Redesigning a helical minibinder against a pterin diphosphokinase

The target is 2-amino-4-hydroxy-6-hydroxymethyldihydropteridine diphosphokinase from Pseudoxanthomonas.

Target sequence: MSEREAAHYLLLLGSAREDAALRVAQARDGLSSLGQIVAVSEVVSGPSVSPGDPHVYANQALRLASPLARDDLNLALKQLEYQLGRRPGDASCAIDIDLAREYDDAGALRWENPAKLAHRLFLDLAAQVQPERA

Starting design, a 91-residue minibinder: NSDEGLSEEERKKRRELALKLAFFGFALRRQKDIDEKKLKEFKEDIEKDPEYKKLIEEELGNIKDPKTFFKKLLEYGKKVIKENIEEKLKQ

The predicted pose of the binder on its target:
Amino acid sequence: MSEREAAHYLLLLGSAREDAALRVAQARDGLSSLGQIVAVSEVVSGPSVSPGDPHVYANQALRLASPLARDDLNLALKQLEYQLGRRPGDASCAIDIDLAREYDDAGALRWENPAKLAHRLFLDLAAQVQPERA
Amino acid sequence: NSDEGLSEEERKKRRELALKLAFFGFALRRQKDIDEKKLKEFKEDIEKDPEYKKLIEEELGNIKDPKTFFKKLLEYGKKVIKENIEEKLKQ
């Protein structure tokens, strides 16, 4: 049975914990249960993009080829975040896995959540993993 | 669950098979305009493979109605994804 019609998704991974690079790597490992990781960006460490947040983040983008529809994938990502230790009300972000884009078969943008890409950091990481135009 | 007594390699193969089966269900759900004919063909195609047929019988039972099969397969698929994530994160 083929993985016919796997969609490609832009995911943004982030962690504000002291072992953030390890946590981002663990998120990548868990994502292999939701599809195939076909591209990863560099990991960038730096201050939070959120005003008033004193934490240092490690951030990475990746592109996931997945048979799941966008809504199904988002629910699975919330489950993965919980399994990776994310809890509501935590002072620092254990892990964020944000679904920011969906691409069609030709590599064109099908859908985007602009709030997830409102900062230059995420646009730069997204550019590293976006599909090539056909 | 018939995982008892299986080698580590056999358990891994079974989990991989279950994940592929779950992915077939979610891939069909992603399509629009799914009708009874499509659901019947989907079930028939999967059950042509003896490994999937055996897994389905063991985990879902003998479900003849294609719509009911699809619903139960998606419920099973969510469980399979959760369990596969748990296994991946143990490493």

Structures and binding outcomes in this document are all computed, and none has been measured.

The first design carries two edits in the binder's helix 4: methionine in place of Lys82 and tyrosine in place of Lys88. In the starting design, the backbone of Lys82 hydrogen-bonds to the target's Gln83, and the side chain of Lys88 hydrogen-bonds to the target's Ser32. The pair is predicted to bind far worse, so the starting design remains the working design. The model settles on no reliable placement for the variant, so its new contacts can't be read. Both edits remove a positive charge, which may contribute, but the pair can't be split.

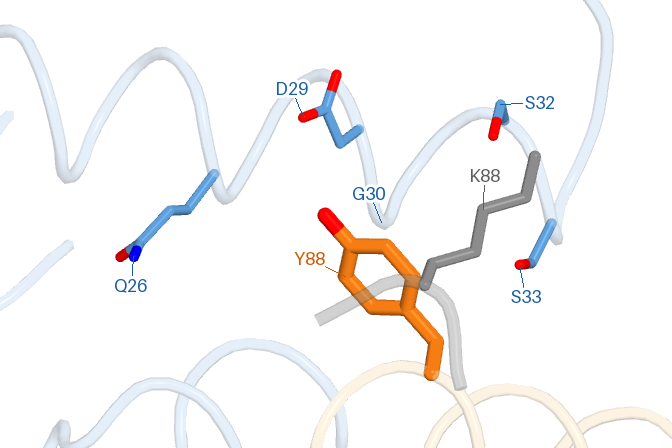
Tyrosine in place of Lys88, with the old side chain in gray, the new one in orange and the target's Gln26, Asp29, Gly30, Ser32 and Ser33 in blue. These views use one predicted model apiece and draw its polar contacts as dashes; the text counts only contacts that most of the models share.

Next come isoleucine in place of Phe23, in helix 1, and leucine in place of Lys82. Phe23 lies against the target's Ser33, Leu34, Gly35, Pro67 and Leu68, while Lys82 has its backbone bond to the target's Gln83. This design too is predicted to bind far worse, and the working design is unchanged. Again the pose is too uncertain to read. Isoleucine lacks the flat aromatic ring that phenylalanine lays over this patch, a plausible part of the loss, though the leucine edit may share the blame.

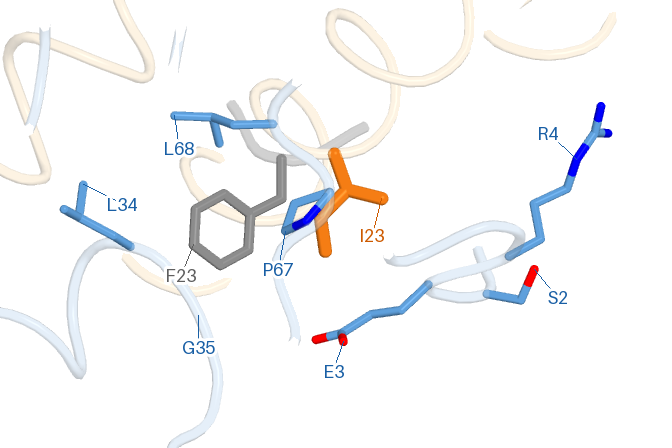
Isoleucine in place of Phe23, laid onto the earlier design's pose, near the target's Leu34, Gly35, Pro67 and Leu68.

A single edit follows in helix 1: isoleucine in place of Ala27, a small residue that only just reaches the target's Pro67. The design is predicted to bind far worse and is not carried forward. With no dependable pose, the contacts don't explain the drop. All the edit adds is greasy bulk, and that may be of little use at this spot.

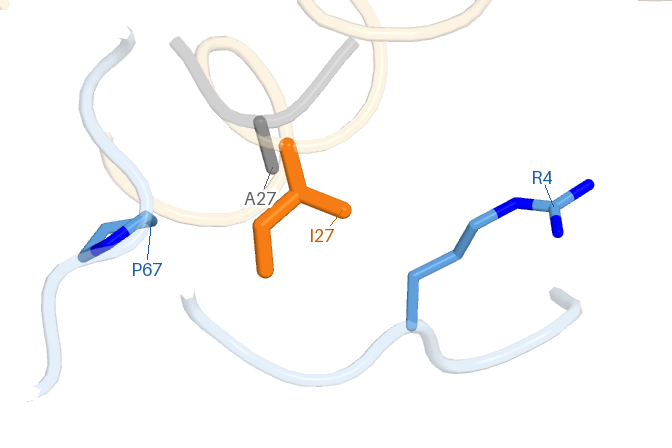
Isoleucine in place of Ala27, near the target's Arg4 and Pro67.

In helix 4, histidine in place of Ile81 is tried alone. Ile81 rests against the target's Leu34, one greasy side chain on another. With histidine there, the binder is predicted to bind far worse, and the working design keeps its isoleucine. The model gives no trustworthy placement. The likely reason is polarity: histidine's ring is a poorer partner for a leucine than isoleucine is.

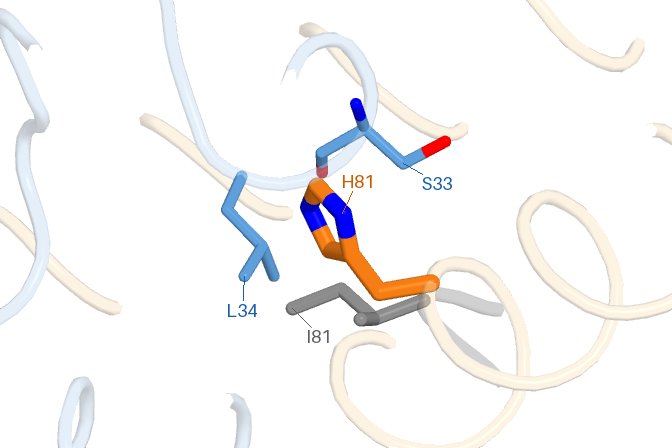
Histidine in place of Ile81, laid onto the earlier design's pose, with the target's Ser33 and Leu34.

Position 27 is edited again, now with lysine in place of Ala27, which has only its faint contact with the target's Pro67. This design is predicted to bind better, and it becomes the working design. Lys27 lies along the target's Glu5 and forms a salt bridge with it, and the binder's Arg30 gains a hydrogen bond to the backbone of the target's Arg4. There are costs: Phe23 loses its contacts with the target's Ser33 and Gly35, and the binder's Phe24 loses Met1. The new pairing of opposite charges probably outweighs them.

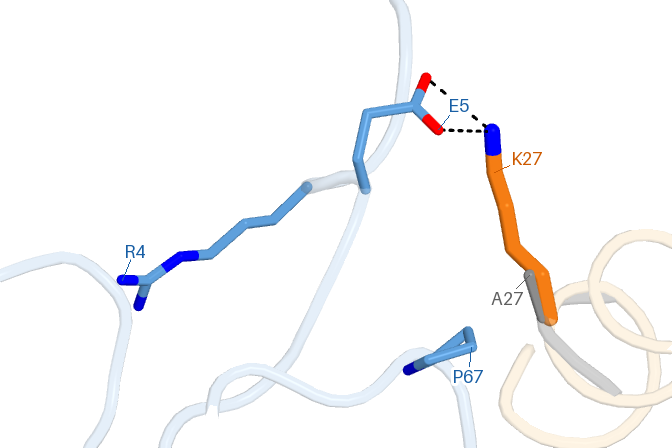
Lysine in place of Ala27, with the target's Arg4, Glu5 and Pro67.

Two edits are then made together: histidine in place of Phe23 and methionine in place of Lys82. In the working design, Phe23 touches the target's Leu34, Pro67 and Leu68; Lys82 lies against the target's Gln79 and keeps its backbone bond to Gln83. The pair is predicted to bind far worse and is set aside. His23 hydrogen-bonds to the backbone of the target's Ser33 and stays on Pro67, but gives up both leucines. Met82 still touches Gln79, without the backbone bond. The binder's Asn84 and Ile85 both gain contact with Ser33. The gains evidently don't make up for the losses, and this pair alone can't say which edit does the harm.

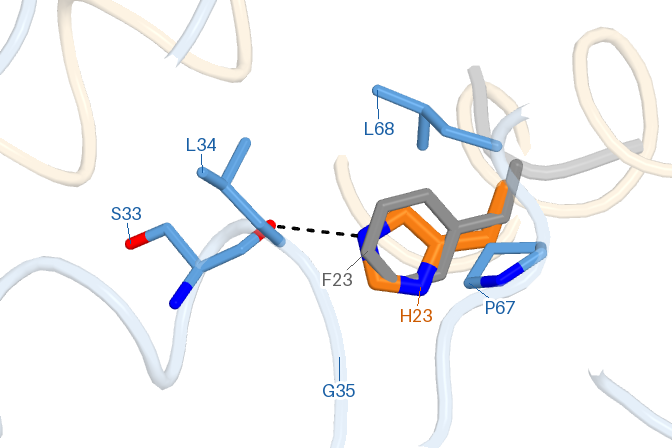
Histidine in place of Phe23, with the target's Ser33, Leu34, Gly35, Pro67 and Leu68.

Methionine in place of Lys82 is now made by itself, in the same setting of contact with the target's Gln79 and a backbone bond to Gln83. Alone, it is predicted to bind far worse, and the working design keeps Lys82. Met82 still reaches Gln79, but the backbone bond disappears, and the neighboring Ile85 lets go of the target's Leu80 and Gln83. Those lost contacts are the likeliest cause; whether the lysine's charge also matters, the contacts don't show.

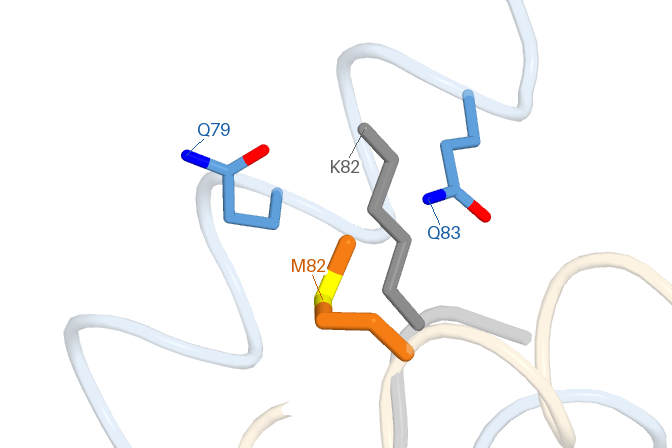
Methionine in place of Lys82, with the target's Gln79 and Gln83.

Back in helix 1, leucine in place of Arg30 is a single edit. The side chain of Arg30 hydrogen-bonds to the backbone of the target's Arg4, Glu5 and Pro67, and it also lies over Ala6, Leu68 and Ala69. The leucine design is predicted to bind far worse and goes no further. Its pose is unreliable, but the inference is simple: leucine can cover greasy surface, yet its side chain can't hydrogen-bond to the exposed backbone.

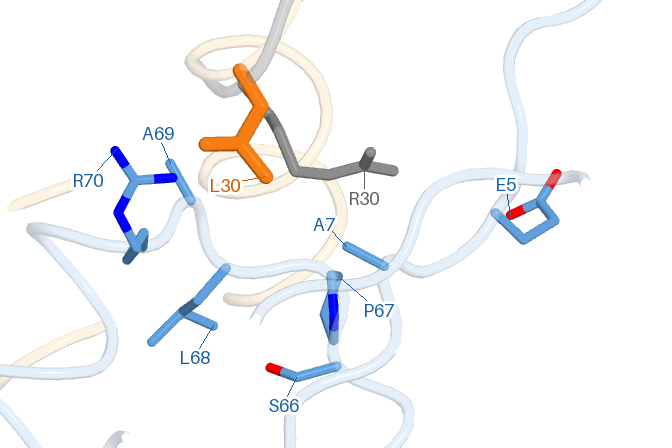
Leucine in place of Arg30, laid onto the earlier design's pose, with target residues including Glu5, Pro67, Leu68 and Ala69.

Methionine in place of Lys82 returns, joined by isoleucine in place of Leu89 near the end of helix 4. Leu89 sits on the target's Gln83 and Leu84; Lys82 has its contacts with Gln79 and Gln83. Together they are predicted to bind worse, though not drastically so, and the working design stands. Ile89 keeps both of the old leucine's contacts, and Met82 again loses the backbone bond. Elsewhere, Phe23 gains the target's Gly35 and Asn84 gains Ser33, while Arg30 loses its bond to the Pro67 backbone, Ile81 loses Leu34 and Ile85 loses Leu80. The lost contacts probably count for more than the gains.

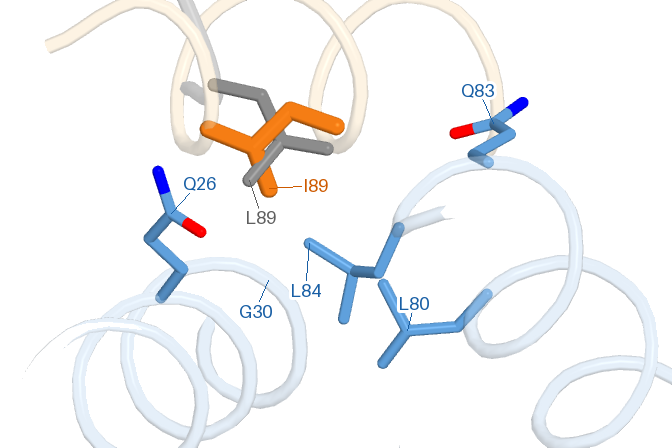
Isoleucine in place of Leu89, with the target's Gln26, Gly30, Leu80, Gln83 and Leu84.

Another pair puts glutamate in place of Ser2, in the loop at the binder's start, and methionine in place of Lys82. Ser2 has no lasting contact with the target, and Lys82 is placed as before. The design is predicted to bind far worse, and nothing is carried forward. Glu2 touches nothing on the target either. Met82 keeps Gln79 but not the backbone bond, while Ile81 loses the target's Leu34 and Ile85 loses Leu80. The outcome matches that of the methionine edit alone, so the glutamate at least offers no visible rescue.

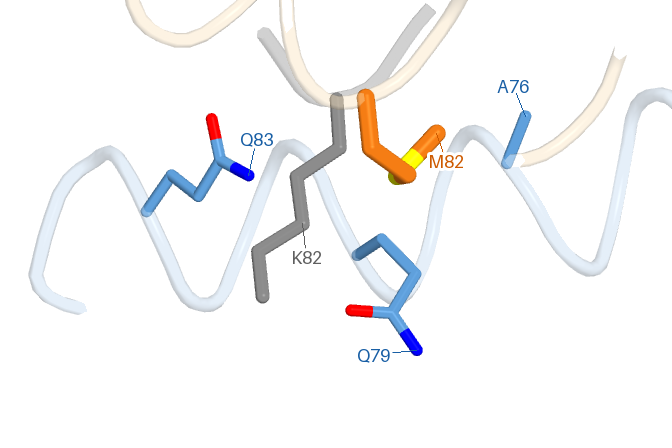
Methionine in place of Lys82 in the design that also has glutamate at position 2, with the target's Ala76, Gln79 and Gln83.

Isoleucine in place of Arg30 again tests the residue whose side chain bonds to the backbone of the target's Arg4, Glu5 and Pro67 and covers Ala6, Leu68 and Ala69. It is predicted to bind far worse, and the arginine stays in the working design. No firm pose emerges. As with leucine, a greasy side chain can't replace those hydrogen bonds, which is probably the heart of the problem.

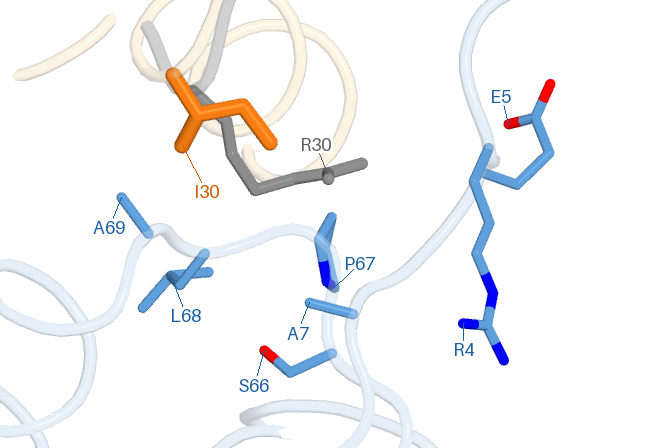
Isoleucine in place of Arg30, laid onto the earlier design's pose, with target residues including Arg4, Glu5, Pro67 and Leu68.

Lysine in place of Arg14, early in helix 1, swaps one positive side chain for another. Arg14 makes no lasting contact with the target. The design is predicted to bind about equally well, and the working design is left as it is. Lys14 has no target contact either, so a neutral result is unsurprising for an edit that keeps the charge and lies away from the interface.

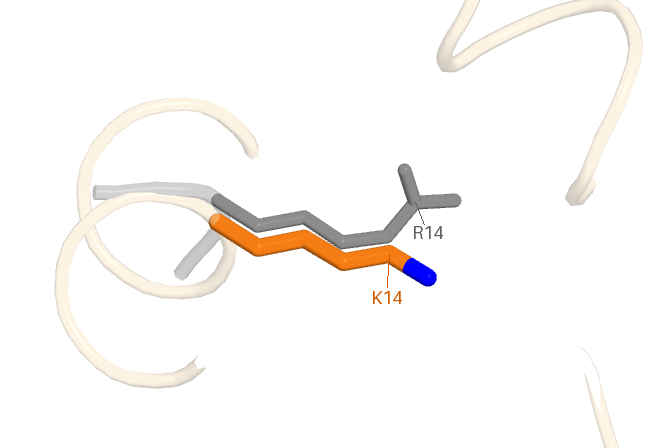
Lysine in place of Arg14, with no target residue close enough to be drawn.

The next design has tyrosine in place of Phe23 and threonine in place of Ile81. Phe23 covers the target's Leu34, Pro67 and Leu68, and Ile81 meets the same Leu34 from helix 4. The two edits are predicted to bind far worse, and the working design keeps both old residues. The pose can't be trusted. Each edit adds a hydroxyl group near greasy target residues, which may weaken the contact there, but the two effects can't be separated.

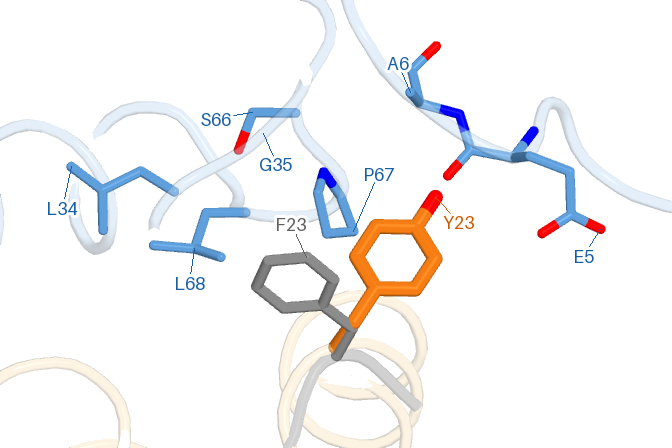
Tyrosine in place of Phe23, laid onto the earlier design's pose, with target residues including Leu34, Gly35, Pro67 and Leu68.

Two more edits fall in helix 1: glutamate in place of Leu19 and histidine in place of Arg29. Leu19 just grazes the target's Ser33, while Arg29 forms a salt bridge with the target's Asp72. The result is predicted to bind far worse and is dropped. Glu19 still only grazes Ser33, and His29 hardly reaches Asp72. Phe23 trades the target's Leu68 for Gly35, Phe26 trades Asp72 for Pro67, and Ile85 gains Ser33. Losing the salt bridge is the likeliest cause, since histidine is shorter than arginine and often uncharged, but the glutamate may contribute.

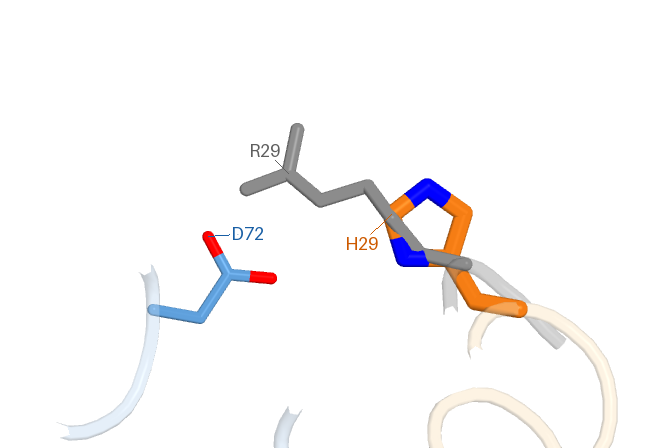
Histidine in place of Arg29, with the target's Asp72.

Arginine in place of Phe26 is a single edit in helix 1. Phe26 lies on the target's Leu68 and Asp72. The arginine design is predicted to bind far worse, so the phenylalanine remains. The variant has no dependable pose. An arginine might have been expected to suit Asp72, but it gives up the aromatic, greasy surface that meets Leu68, and that probably costs more.

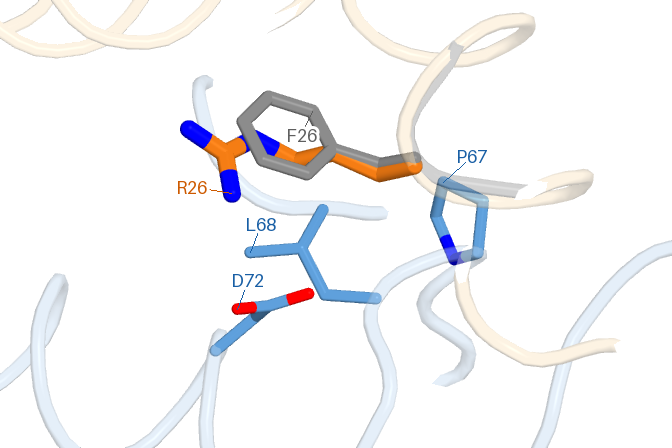
Arginine in place of Phe26, laid onto the earlier design's pose, with the target's Pro67, Leu68 and Asp72.

In helix 4, phenylalanine in place of Asn84 puts a large aromatic ring where a modest polar side chain just reaches the target's Ser33. This is predicted to bind far worse, and the working design doesn't change. The contacts of the new ring can't be read with confidence. A bulky, greasy group is probably a poor match for a small polar serine.

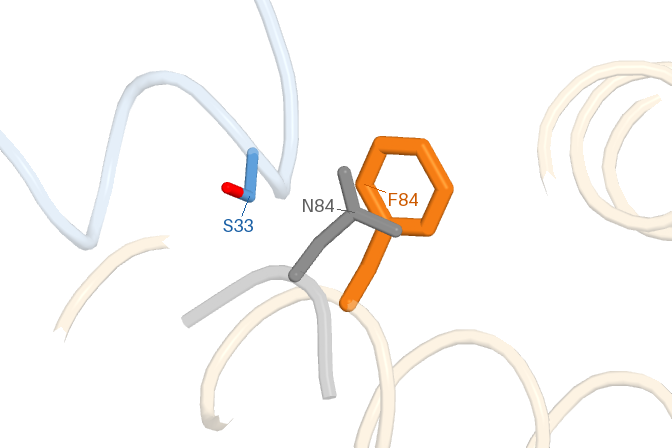
Phenylalanine in place of Asn84, with the target's Ser33.

Glutamine in place of Ile81 and valine in place of Ile85 are edits one helical turn apart. Ile81 rests on the target's Leu34, and Ile85 on Leu80 and Gln83. Together they are predicted to bind far worse and are not kept. With the pose unsettled, only a general inference is possible: glutamine is polar where Leu34 favors grease, and valine is slightly smaller than isoleucine. The share of each is unknown.

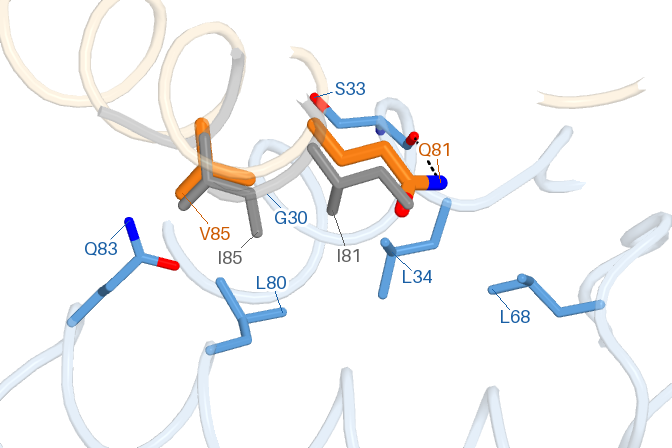
Glutamine in place of Ile81 and valine in place of Ile85, with target residues including Ser33, Leu34, Leu80 and Gln83.

Histidine in place of Phe23 comes back, paired with serine in place of Asp35, a loop residue without lasting target contact. Phe23 still covers the target's Leu34, Pro67 and Leu68. This design is predicted to bind better and becomes the working design. His23 hydrogen-bonds to the backbone of the target's Ser33 and keeps Pro67. Asn84 now hydrogen-bonds to Ser33 and lies against it, and Lys88 settles on Ser32. Ser35 touches nothing on the target. The added polar contacts around Ser33 may explain the gain, but neither edit is tested alone, so the credit stays shared.

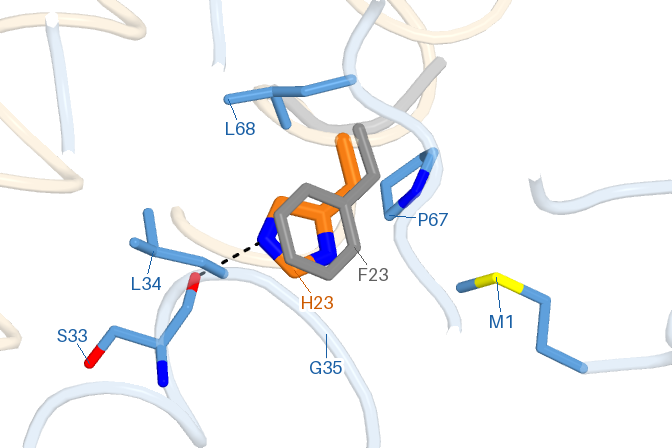
Histidine in place of Phe23 in the design that also has serine at position 35, with target residues including Ser33, Leu34, Pro67 and Leu68.

Glutamine in place of His23 and tryptophan in place of Arg30 are made together. His23 has its bond to the Ser33 backbone and its contact with Pro67; Arg30 covers the target's Ala6, Pro67, Leu68 and Ala69 and hydrogen-bonds to the backbone of Pro67. The pair is predicted to bind far worse, and the working design keeps both residues. No reliable pose is found. Tryptophan is large and greasy but lacks arginine's charge, a likely handicap, while the glutamine's part remains unknown.

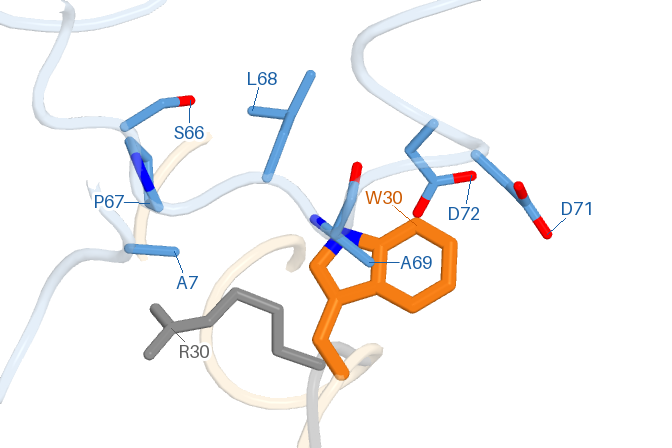
Tryptophan in place of Arg30, laid onto the earlier design's pose, with target residues including Pro67, Leu68, Ala69 and Asp72.

The best design overall is therefore the starting one with lysine at 27, histidine at 23 and serine at 35. It is predicted to bind far better than the start, through a confidently modelled interface.

Final design: NSDEGLSEEERKKRRELALKLAHFGFKLRRQKDISEKKLKEFKEDIEKDPEYKKLIEEELGNIKDPKTFFKKLLEYGKKVIKENIEEKLKQ

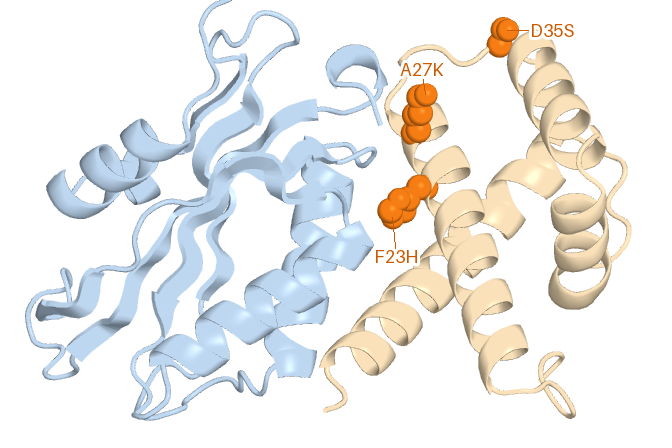
The whole final complex, with the target in pale blue, the binder in pale orange and the side chains that differ from the start as orange spheres.

The predictions favor a binder that meets this target with two helices, each mixing greasy and polar contacts. In helix 1, position 27 wants a lysine to pair with the target's Glu5; a greasy isoleucine there does badly. Position 30 wants arginine, which both covers the Pro67 to Ala69 stretch and hydrogen-bonds to backbone; leucine and isoleucine each fail alone, and tryptophan fails in a pair. Position 29 appears to want arginine for Asp72, though its histidine variant came with another edit. Position 26 wants phenylalanine on Leu68, not arginine. At 23, histidine is favored alongside serine at 35, but fares badly alongside methionine at 82; isoleucine, tyrosine and glutamine all fail there, each in company with another edit.

In helix 4, position 81 wants a greasy isoleucine against Leu34. Histidine fails there alone, and threonine and glutamine fail in pairs. Position 82 should stay lysine, since methionine does harm by itself. Position 84 suits asparagine, facing Ser33, and not a bulky phenylalanine. Ile85, Lys88 and Leu89 complete the contact with Leu80, Gln83, Ser32 and Leu84, but their edits were only tried in pairs, so the case for keeping them is weaker. Away from the interface, exchanging one positive residue for another at position 14 makes little difference. Above all, the predictions advise against greasy replacements for the polar residues that meet the target's charges and backbone, and against polar ones where Leu34 and Leu68 need cover, with histidine at 23 as the possible exception.